A lysine on a loop just past a helix marks this site on a hemerythrin-like domain-containing protein from Legionella. The binder is a nanobody, with three binding loops called CDR1, CDR2 and CDR3. All structures and binding effects here are computed, not measured.

Target sequence: MNAIDFLIKEHNHVRETLAQISNPSHPNESREKLFNSLCHELIRHEAMEHAIWYPCFKNNSQLDPAVRHLLSEEKHAENAIEQLKNIHQPHEWEKKFFQLKEEIEKHAQEEEQQFFPAVKKLLSNNELEQIGLDMFHFKQDYEGSLN

Starting nanobody: QVQLVESGGGLVQAGGSLRLSCAVSGRLGYITELGWFRQAPGKEREFVATIRKILGNTLYADSVKGRFTISRDTAKNMVFLQMNSLKIEDTALYYCAVEVLSDYDYPFTVESADYWGQGTQVTVSS

Computed backbone of the complex, before any changes:
């Protein structure tokens, strides 16, 4: 699986989890477990991007502004996640969660609609497959370290 | 684990050429950048040239720019340094190095290198 398909697959799984958390039919206990799963997924996804994906574009002046913008959005989302962990009032939590959901979706769309097409113009399919293999191994190593 | 083995060093007259090779083996995933560094007698180890694993962007120290060319053979896991117009001041122990799992903002330096070879001696005579 090439790196872009790998990232899109992870984005779609996050979208599914976000939709499940947003479903008013879910009991609060199920929602808490889903949120914890979302946090794990997002932290792993961003760790992989910081270690494998974005460093691929180091010293590339054409992609640098987009990479810095995307990294800035990830820092904002990380802060929002930490704030949510400390919100115990249900209405405040739901308001902040909706803001996070919108930010995550906007971030994913910017990557998929703007960044990934730009990367495809610069990298061959073989290069994307090599990066995808590194992502797969990172995911295995990351999950093993959390046993 | 990544292992690096340099070869191709030797004695050469000033103005001559020499080609260094570095065989890279072991777990090659996560390598982001490969490079050559050198240490002259009585001096600290210094950057010479680096090459990105992806896109192949290169950087050179000012002292070697235009004379040295870094390249790689991805299929053979080899990194090369073609050294032309050699000068006496190029005399040094030359090291191959790699960087693994780097941050986007961190340059590849002596301090950031994760794995080093044993070095190959280049001696330039007048």
């Amino acid at each position: 699986m090439n790196a872009i398909d790998f990232l899109i697959k992870e984005h779609n799984h996050v979208r599914e989890t976000l939709a499940q958390i947003s479903n008013p039919s879910h009991p609060n206990e199920s929602r808490e477990k889903l949120f914890n799963s979302l946090c794990h997924e997002l932290i792993r996804h961003e760790a992989m991007e910081h270690a494998i994906w974005y460093p691929c574009f180091k010293n590339n002046s054409q992609l640098d502004p987009a990479v810095r913008h995307l990294l800035s959005e990830e820092k904002h989302a990380e802060n929002a996640i930490e704030q949510l962990k400390n919100i115990h009032q249900p209405h405040e939590w739901e308001k902040k969660f909706f803001q996070l959901k919108e930010e995550i979706e906007k971030h994913a769309q910017e990557e998929e609609q703007q960044f990934f097409p730009a990367v495809k113009k610069l990298l061959s399919n073989n290069e994307l497959e090599q990066i995808g293999l590194d992502m797969f191994h990172f995911k295995q190593d990351y999950e093993g370290s959390l046993n | 684990q990544v292992q690096l083995v340099e070869s191709g060093g030797g004695l050469v007259q000033a103005g001559g050429s020499l080609r260094l090779s570095c065989a890279v083996s072991g777990r090659l995933g996560y390598i982001t950048e490969l490079g050559w560094f050198r240490q002259a007698p009585g001096k600290e180890r210094e950057f010479v040239a680096t090459i990105r694993k992806i896109l192949g962007n290169t950087l050179y120290a000012d002292s070697v720019k235009g004379r040295f060319t870094i390249s790689r053979d991805t299929a053979k896991n080899m990194v090369f340094l073609q050294m032309n117009s050699l000068k006496i001041e190029d005399t040094a122990l030359y090291y191959c190095a790699v960087e693994v799992l780097s941050d986007y903002d961190y340059p590849f330096t002596v301090e950031s290198a994760d794995y080093w070879g044993q070095g190959t001696q280049v001696t330039v005579s007048s």

Numbering runs sequentially along each chain, without an antibody scheme. Every mutation is in the binder, and each variant is compared with the template, the best design so far.

## Variant 1: positions 29 and 30

Problem: What happens when CDR1 takes G29V and Y30F together?

Solution: The pair is expected to hurt badly, and no reliable pose emerges. In the template, binder Tyr30 rests against the target's Ile52, Asp134, His137 and Phe138, hydrogen bonding to Asp141 and the backbone of His137 and Phe138. Phenylalanine lacks the hydroxyl, while valine restricts a backbone that glycine leaves flexible. Either could be responsible.

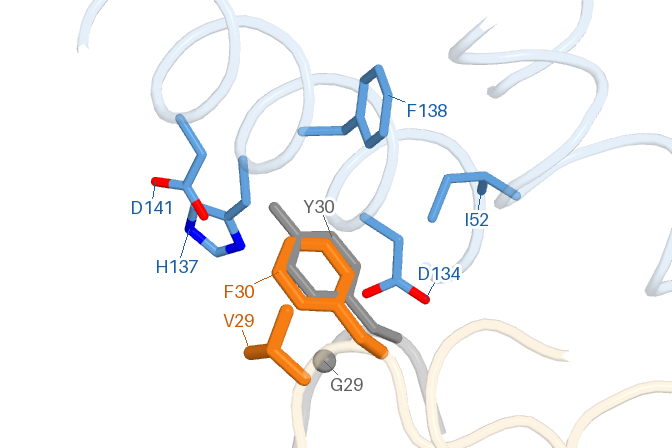
G29V and Y30F near target Asp134, Phe138 and Asp141, with old side chains gray, new ones orange and target residues blue. These views use one predicted model apiece and draw its polar contacts as dashes; the description keeps to bonds found in a majority of the models.

## Variant 2: position 55

Problem: How does L55V, a shorter side chain in CDR2, fare?

Solution: Predicted binding hardly changes, so the template stays. Leucine touches the target's Asn60, Leu122 and Leu123 and makes a backbone hydrogen bond to Glu127. Valine keeps Leu123 and picks up Cys56, while binder Ile54 shifts toward Glu127. The rearrangement looks like an even trade.

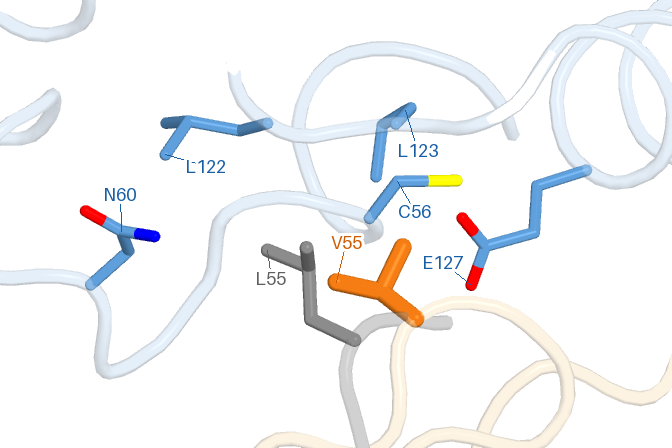
L55V beside target Cys56, Leu122 and Leu123.

## Variant 3: position 102

Problem: What does S102G do in CDR3?

Solution: This variant is predicted to bind more tightly and becomes the template. Both serine and glycine only graze the target's His50, Ala51 and Pro55, so contacts do not explain the gain. Glycine may let the loop bend more comfortably.

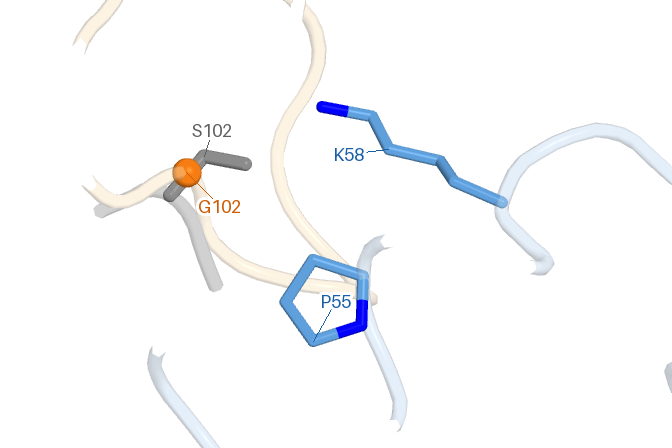
S102G near target Pro55 and Lys58.

## Variant 4: positions 101 and 105

Problem: How does CDR3 respond to L101S with D105N?

Solution: Together they are predicted to weaken binding and are set aside. Leucine covers the target's Ala51 and Ile52, but serine reaches only Ala51. Binder Asp105's salt bridge to target Arg68 becomes a neutral hydrogen bond. Both losses are plausible causes, and this variant cannot separate them.

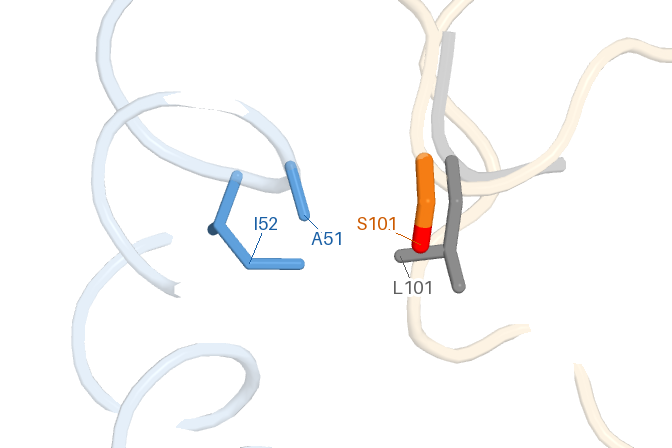
L101S beside target Ala51 and Ile52.

## Variant 5: position 52

Problem: What follows from R52T in CDR2?

Solution: The mutation is expected to help and is carried forward. Arginine hydrogen bonds to the backbone of target Pro55 but puts a positive charge beside target Lys58. Threonine lies against Lys58 and Asn59, and binder Thr32 now meets Pro55. A small neutral residue probably relieves repulsion while fitting the space.

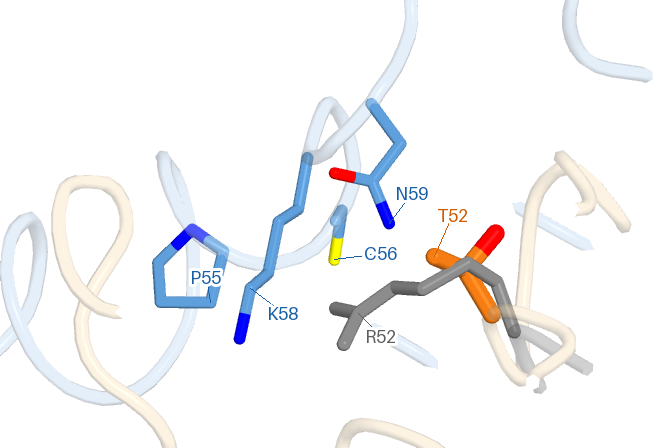
R52T with target Pro55, Lys58 and Asn59.

## Variant 6: positions 55 and 59

Problem: How do L55I and L59F, both in CDR2, affect the complex?

Solution: The variant is predicted to bind more weakly and is not kept. Isoleucine retains the target's Phe57 and Leu123 and exchanges Asn60 for Cys56. Binder Leu59 rests on target Asn59, which phenylalanine scarcely reaches. The rigid ring may fit poorly, though neither mutation is tested alone.

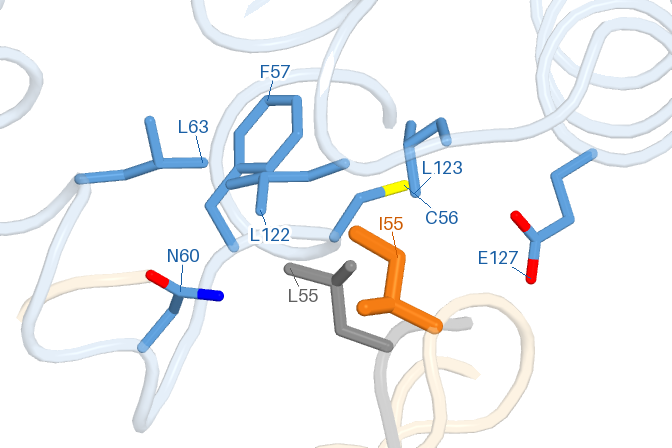
L55I among target Cys56, Phe57, Asn60 and Leu123.

## Variant 7: positions 54 and 105

Problem: What is the effect of I54D in CDR2 with D105R in CDR3?

Solution: Binding is predicted to weaken sharply, with no dependable pose. Aspartate puts a charge where binder Ile54 meets the largely nonpolar Cys56, Leu123 and Ile131 of the target. Arginine replaces the salt-bridge partner of target Arg68 with a like charge. Either mismatch might suffice.

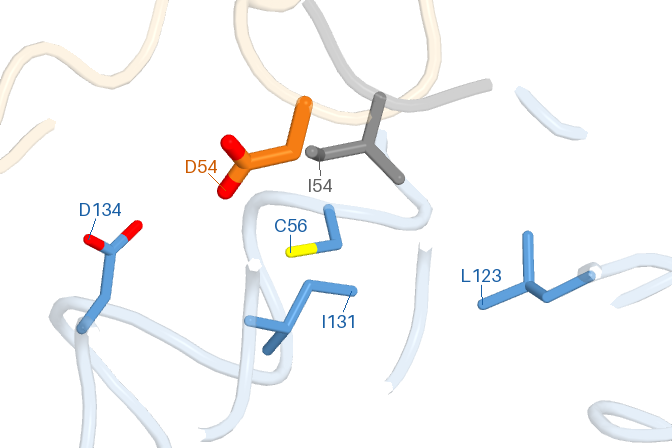
I54D near target Cys56, Leu123 and Ile131.

## Variant 8: position 30

Problem: What does Y30H do in CDR1?

Solution: It is expected neither to help nor to hurt, and tyrosine stays. Histidine gives up the hydrogen bonds to target Phe138 and Asp141 but forms others with Asp134 and the backbone of Ile52. A different polar ring can apparently compensate by finding new partners.

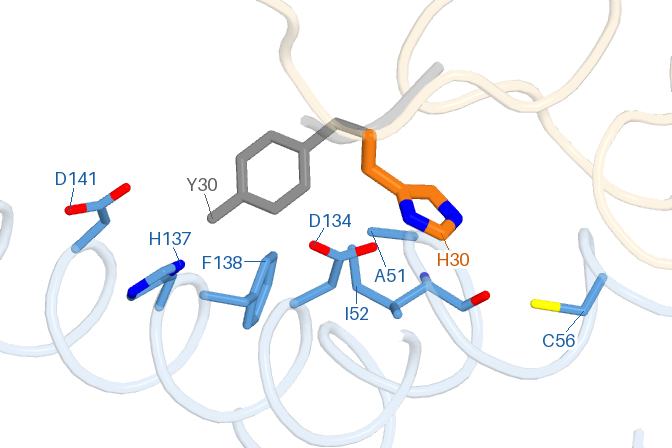
Y30H among target Ile52, Asp134, Phe138 and Asp141.

## Variant 9: position 52

Problem: How does T52E, a negative charge in CDR2, compare with the template?

Solution: The mutation is expected to hurt, so threonine remains. Glutamate hydrogen bonds to target Asn59 but forms no salt bridge with Lys58. Binder Glu33 loses its own bond to Asn59, and Thr32 leaves target Pro55. With arginine also trailing threonine, long charged side chains seem ill suited here.

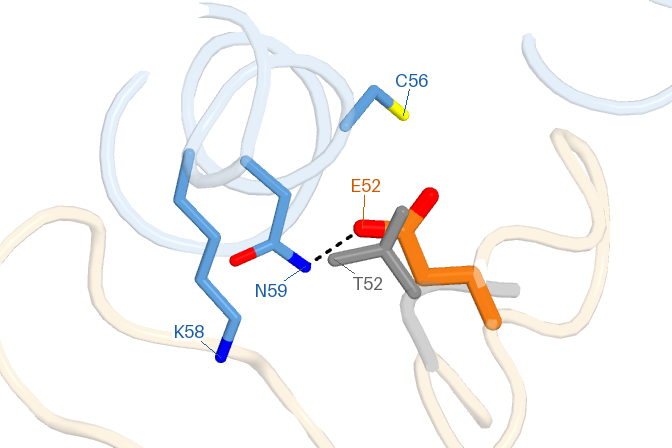
T52E beside target Lys58 and Asn59.

## Variant 10: position 57

Problem: What happens with N57Y in CDR2?

Solution: The variant is predicted to bind far more weakly and is dropped. Asparagine hydrogen bonds to the backbone of target Lys58, whereas tyrosine bonds to Asn60. Binder Thr32 and Glu33 also lose their holds on target Pro55 and Asn59. The bulky ring probably disturbs a close fit against the target loop.

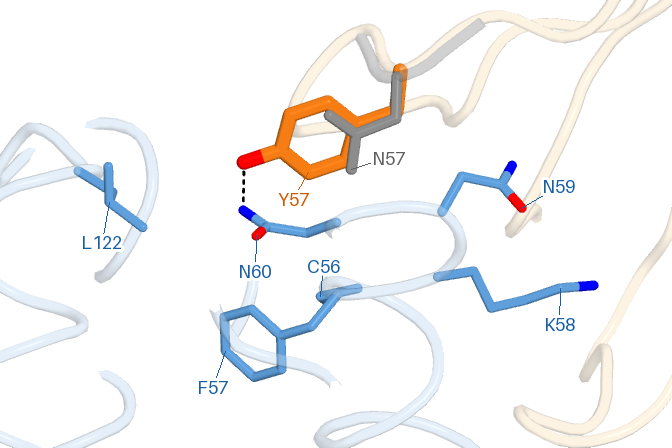
N57Y alongside target Lys58, Asn59 and Asn60.

## Variant 11: position 108

Problem: What does removing a CDR3 ring through F108G do?

Solution: It is predicted to weaken binding greatly, and the template stands. Phenylalanine only brushes target Lys58, and glycine makes no lasting contact. Yet binder Tyr30, Thr32 and Glu33 lose interactions with target Phe138, Pro55 and Asn59, respectively, despite gains elsewhere. The ring may support the nanobody's own loop arrangement.

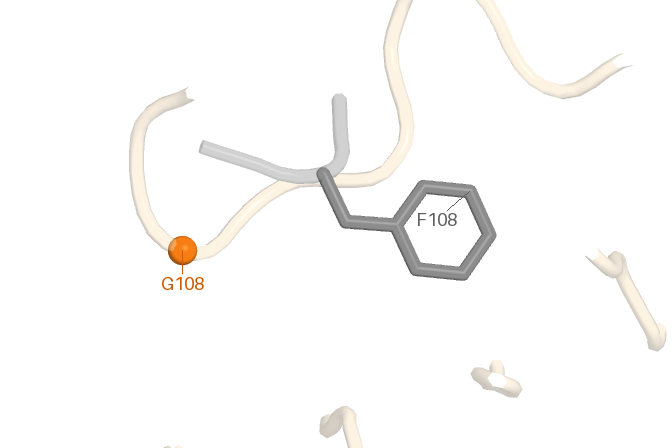
F108G, with the old binder laid onto the new pose and no target residue close enough to draw.

## Variant 12: positions 104 and 108

Problem: How do Y104P and F108I fare together in CDR3?

Solution: They are expected to hurt severely, leaving no credible pose. Binder Tyr104 nestles among the target's Tyr54, Phe57, Lys58, Val67, Arg68 and Leu71 and hydrogen bonds to Asp64. Proline can neither fill that space nor supply the hydroxyl. Position 108 is sensitive too, however, so the blame cannot be assigned.

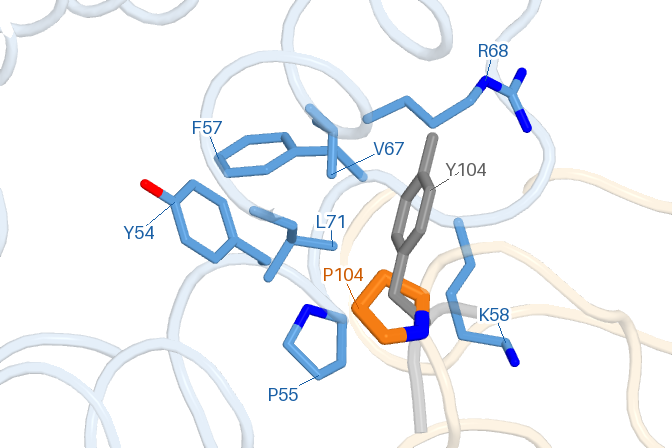
Y104P among target Tyr54, Phe57, Val67 and Leu71.

## Variant 13: position 27

Problem: What difference does R27H make in CDR1?

Solution: Predicted binding is about the same, and the template is unchanged. Arginine only skims target Asp141, and histidine has no stable partner, so there seems little to lose.

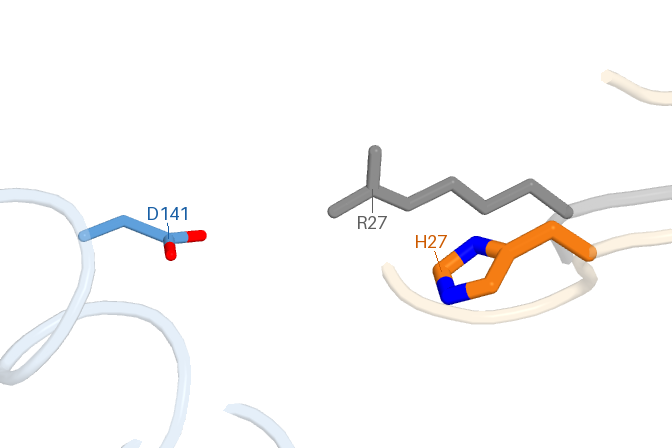
R27H near target Asp141.

## Variant 14: positions 53 and 55

Problem: What comes of combining K53R and L55V in CDR2?

Solution: The pair is predicted to strengthen binding and enters the template. Binder Lys53 has no persistent contact in the outgoing template, whereas arginine forms a salt bridge with target Asp134. Valine meets target Cys56 and Leu123, and binder Ile54 moves onto Glu127 and Gln130. L55V alone is neutral in Variant 2, which hints at arginine, but the background differs and the credit remains shared.

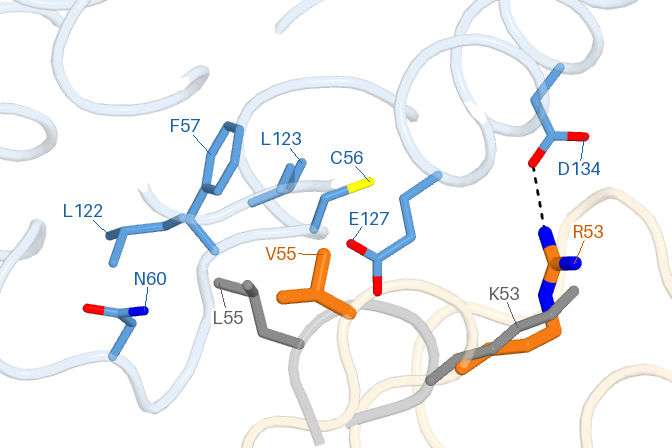
K53R and L55V with target Cys56, Leu123 and Asp134.

## Variant 15: position 27

Problem: What does the charge reversal R27E do in CDR1?

Solution: It leaves predicted binding essentially level and is not adopted. Arginine now forms a salt bridge with target Asp141, which glutamate loses. That bridge apparently contributes little, perhaps because it lies at the edge of the interface.

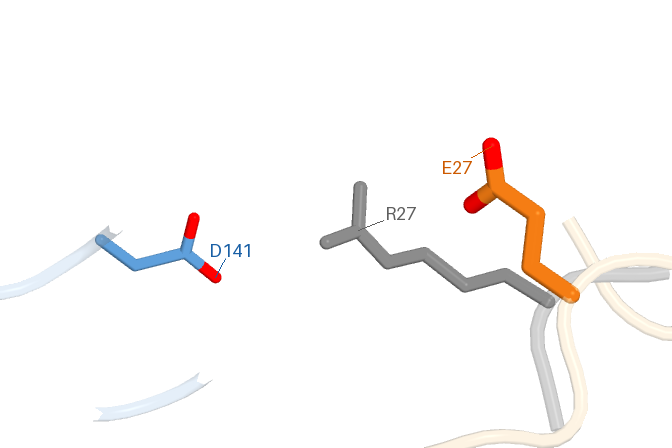
R27E near target Asp141.

## What the predictions favor

The best design carries R52T, K53R, L55V and S102G. It has a confidently modelled interface and is predicted to bind much more tightly than the starting nanobody.

Final sequence: QVQLVESGGGLVQAGGSLRLSCAVSGRLGYITELGWFRQAPGKEREFVATITRIVGNTLYADSVKGRFTISRDTAKNMVFLQMNSLKIEDTALYYCAVEVLGDYDYPFTVESADYWGQGTQVTVSS

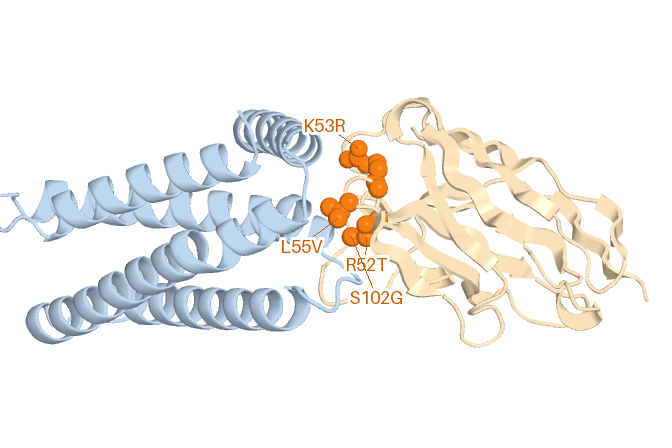
The final complex, with the target pale blue, the binder pale orange and side chains that differ from the start as orange spheres.

The predictions favor surrounding target Lys58 with acidic and compact neutral residues. Binder Glu33 and Glu99 pair with its charge, Asn57 and Tyr106 make hydrogen bonds involving the backbone, and Thr52 fits alongside it.

On one flank, binder Tyr104 fills the pocket by target Val67 and Leu71 while Asp105 pairs with Arg68, although both are tested only in double mutations. On the other, the models favor a polar ring at binder position 30, and arginine at 53 facing target Asp134 together with valine at 55. Aliphatic residues at binder positions 54, 55 and 101 cover nonpolar target surface. Glycine at 102 and phenylalanine at 108 seem to act through loop shape, while position 27 tolerates either charge.

The clearest things to avoid are a long charged side chain at binder position 52, a bulky ring at 57 and loss of the ring at 108. The paired mutations also suggest caution over placing a charge at 54, removing the acid at 105 or replacing Tyr104.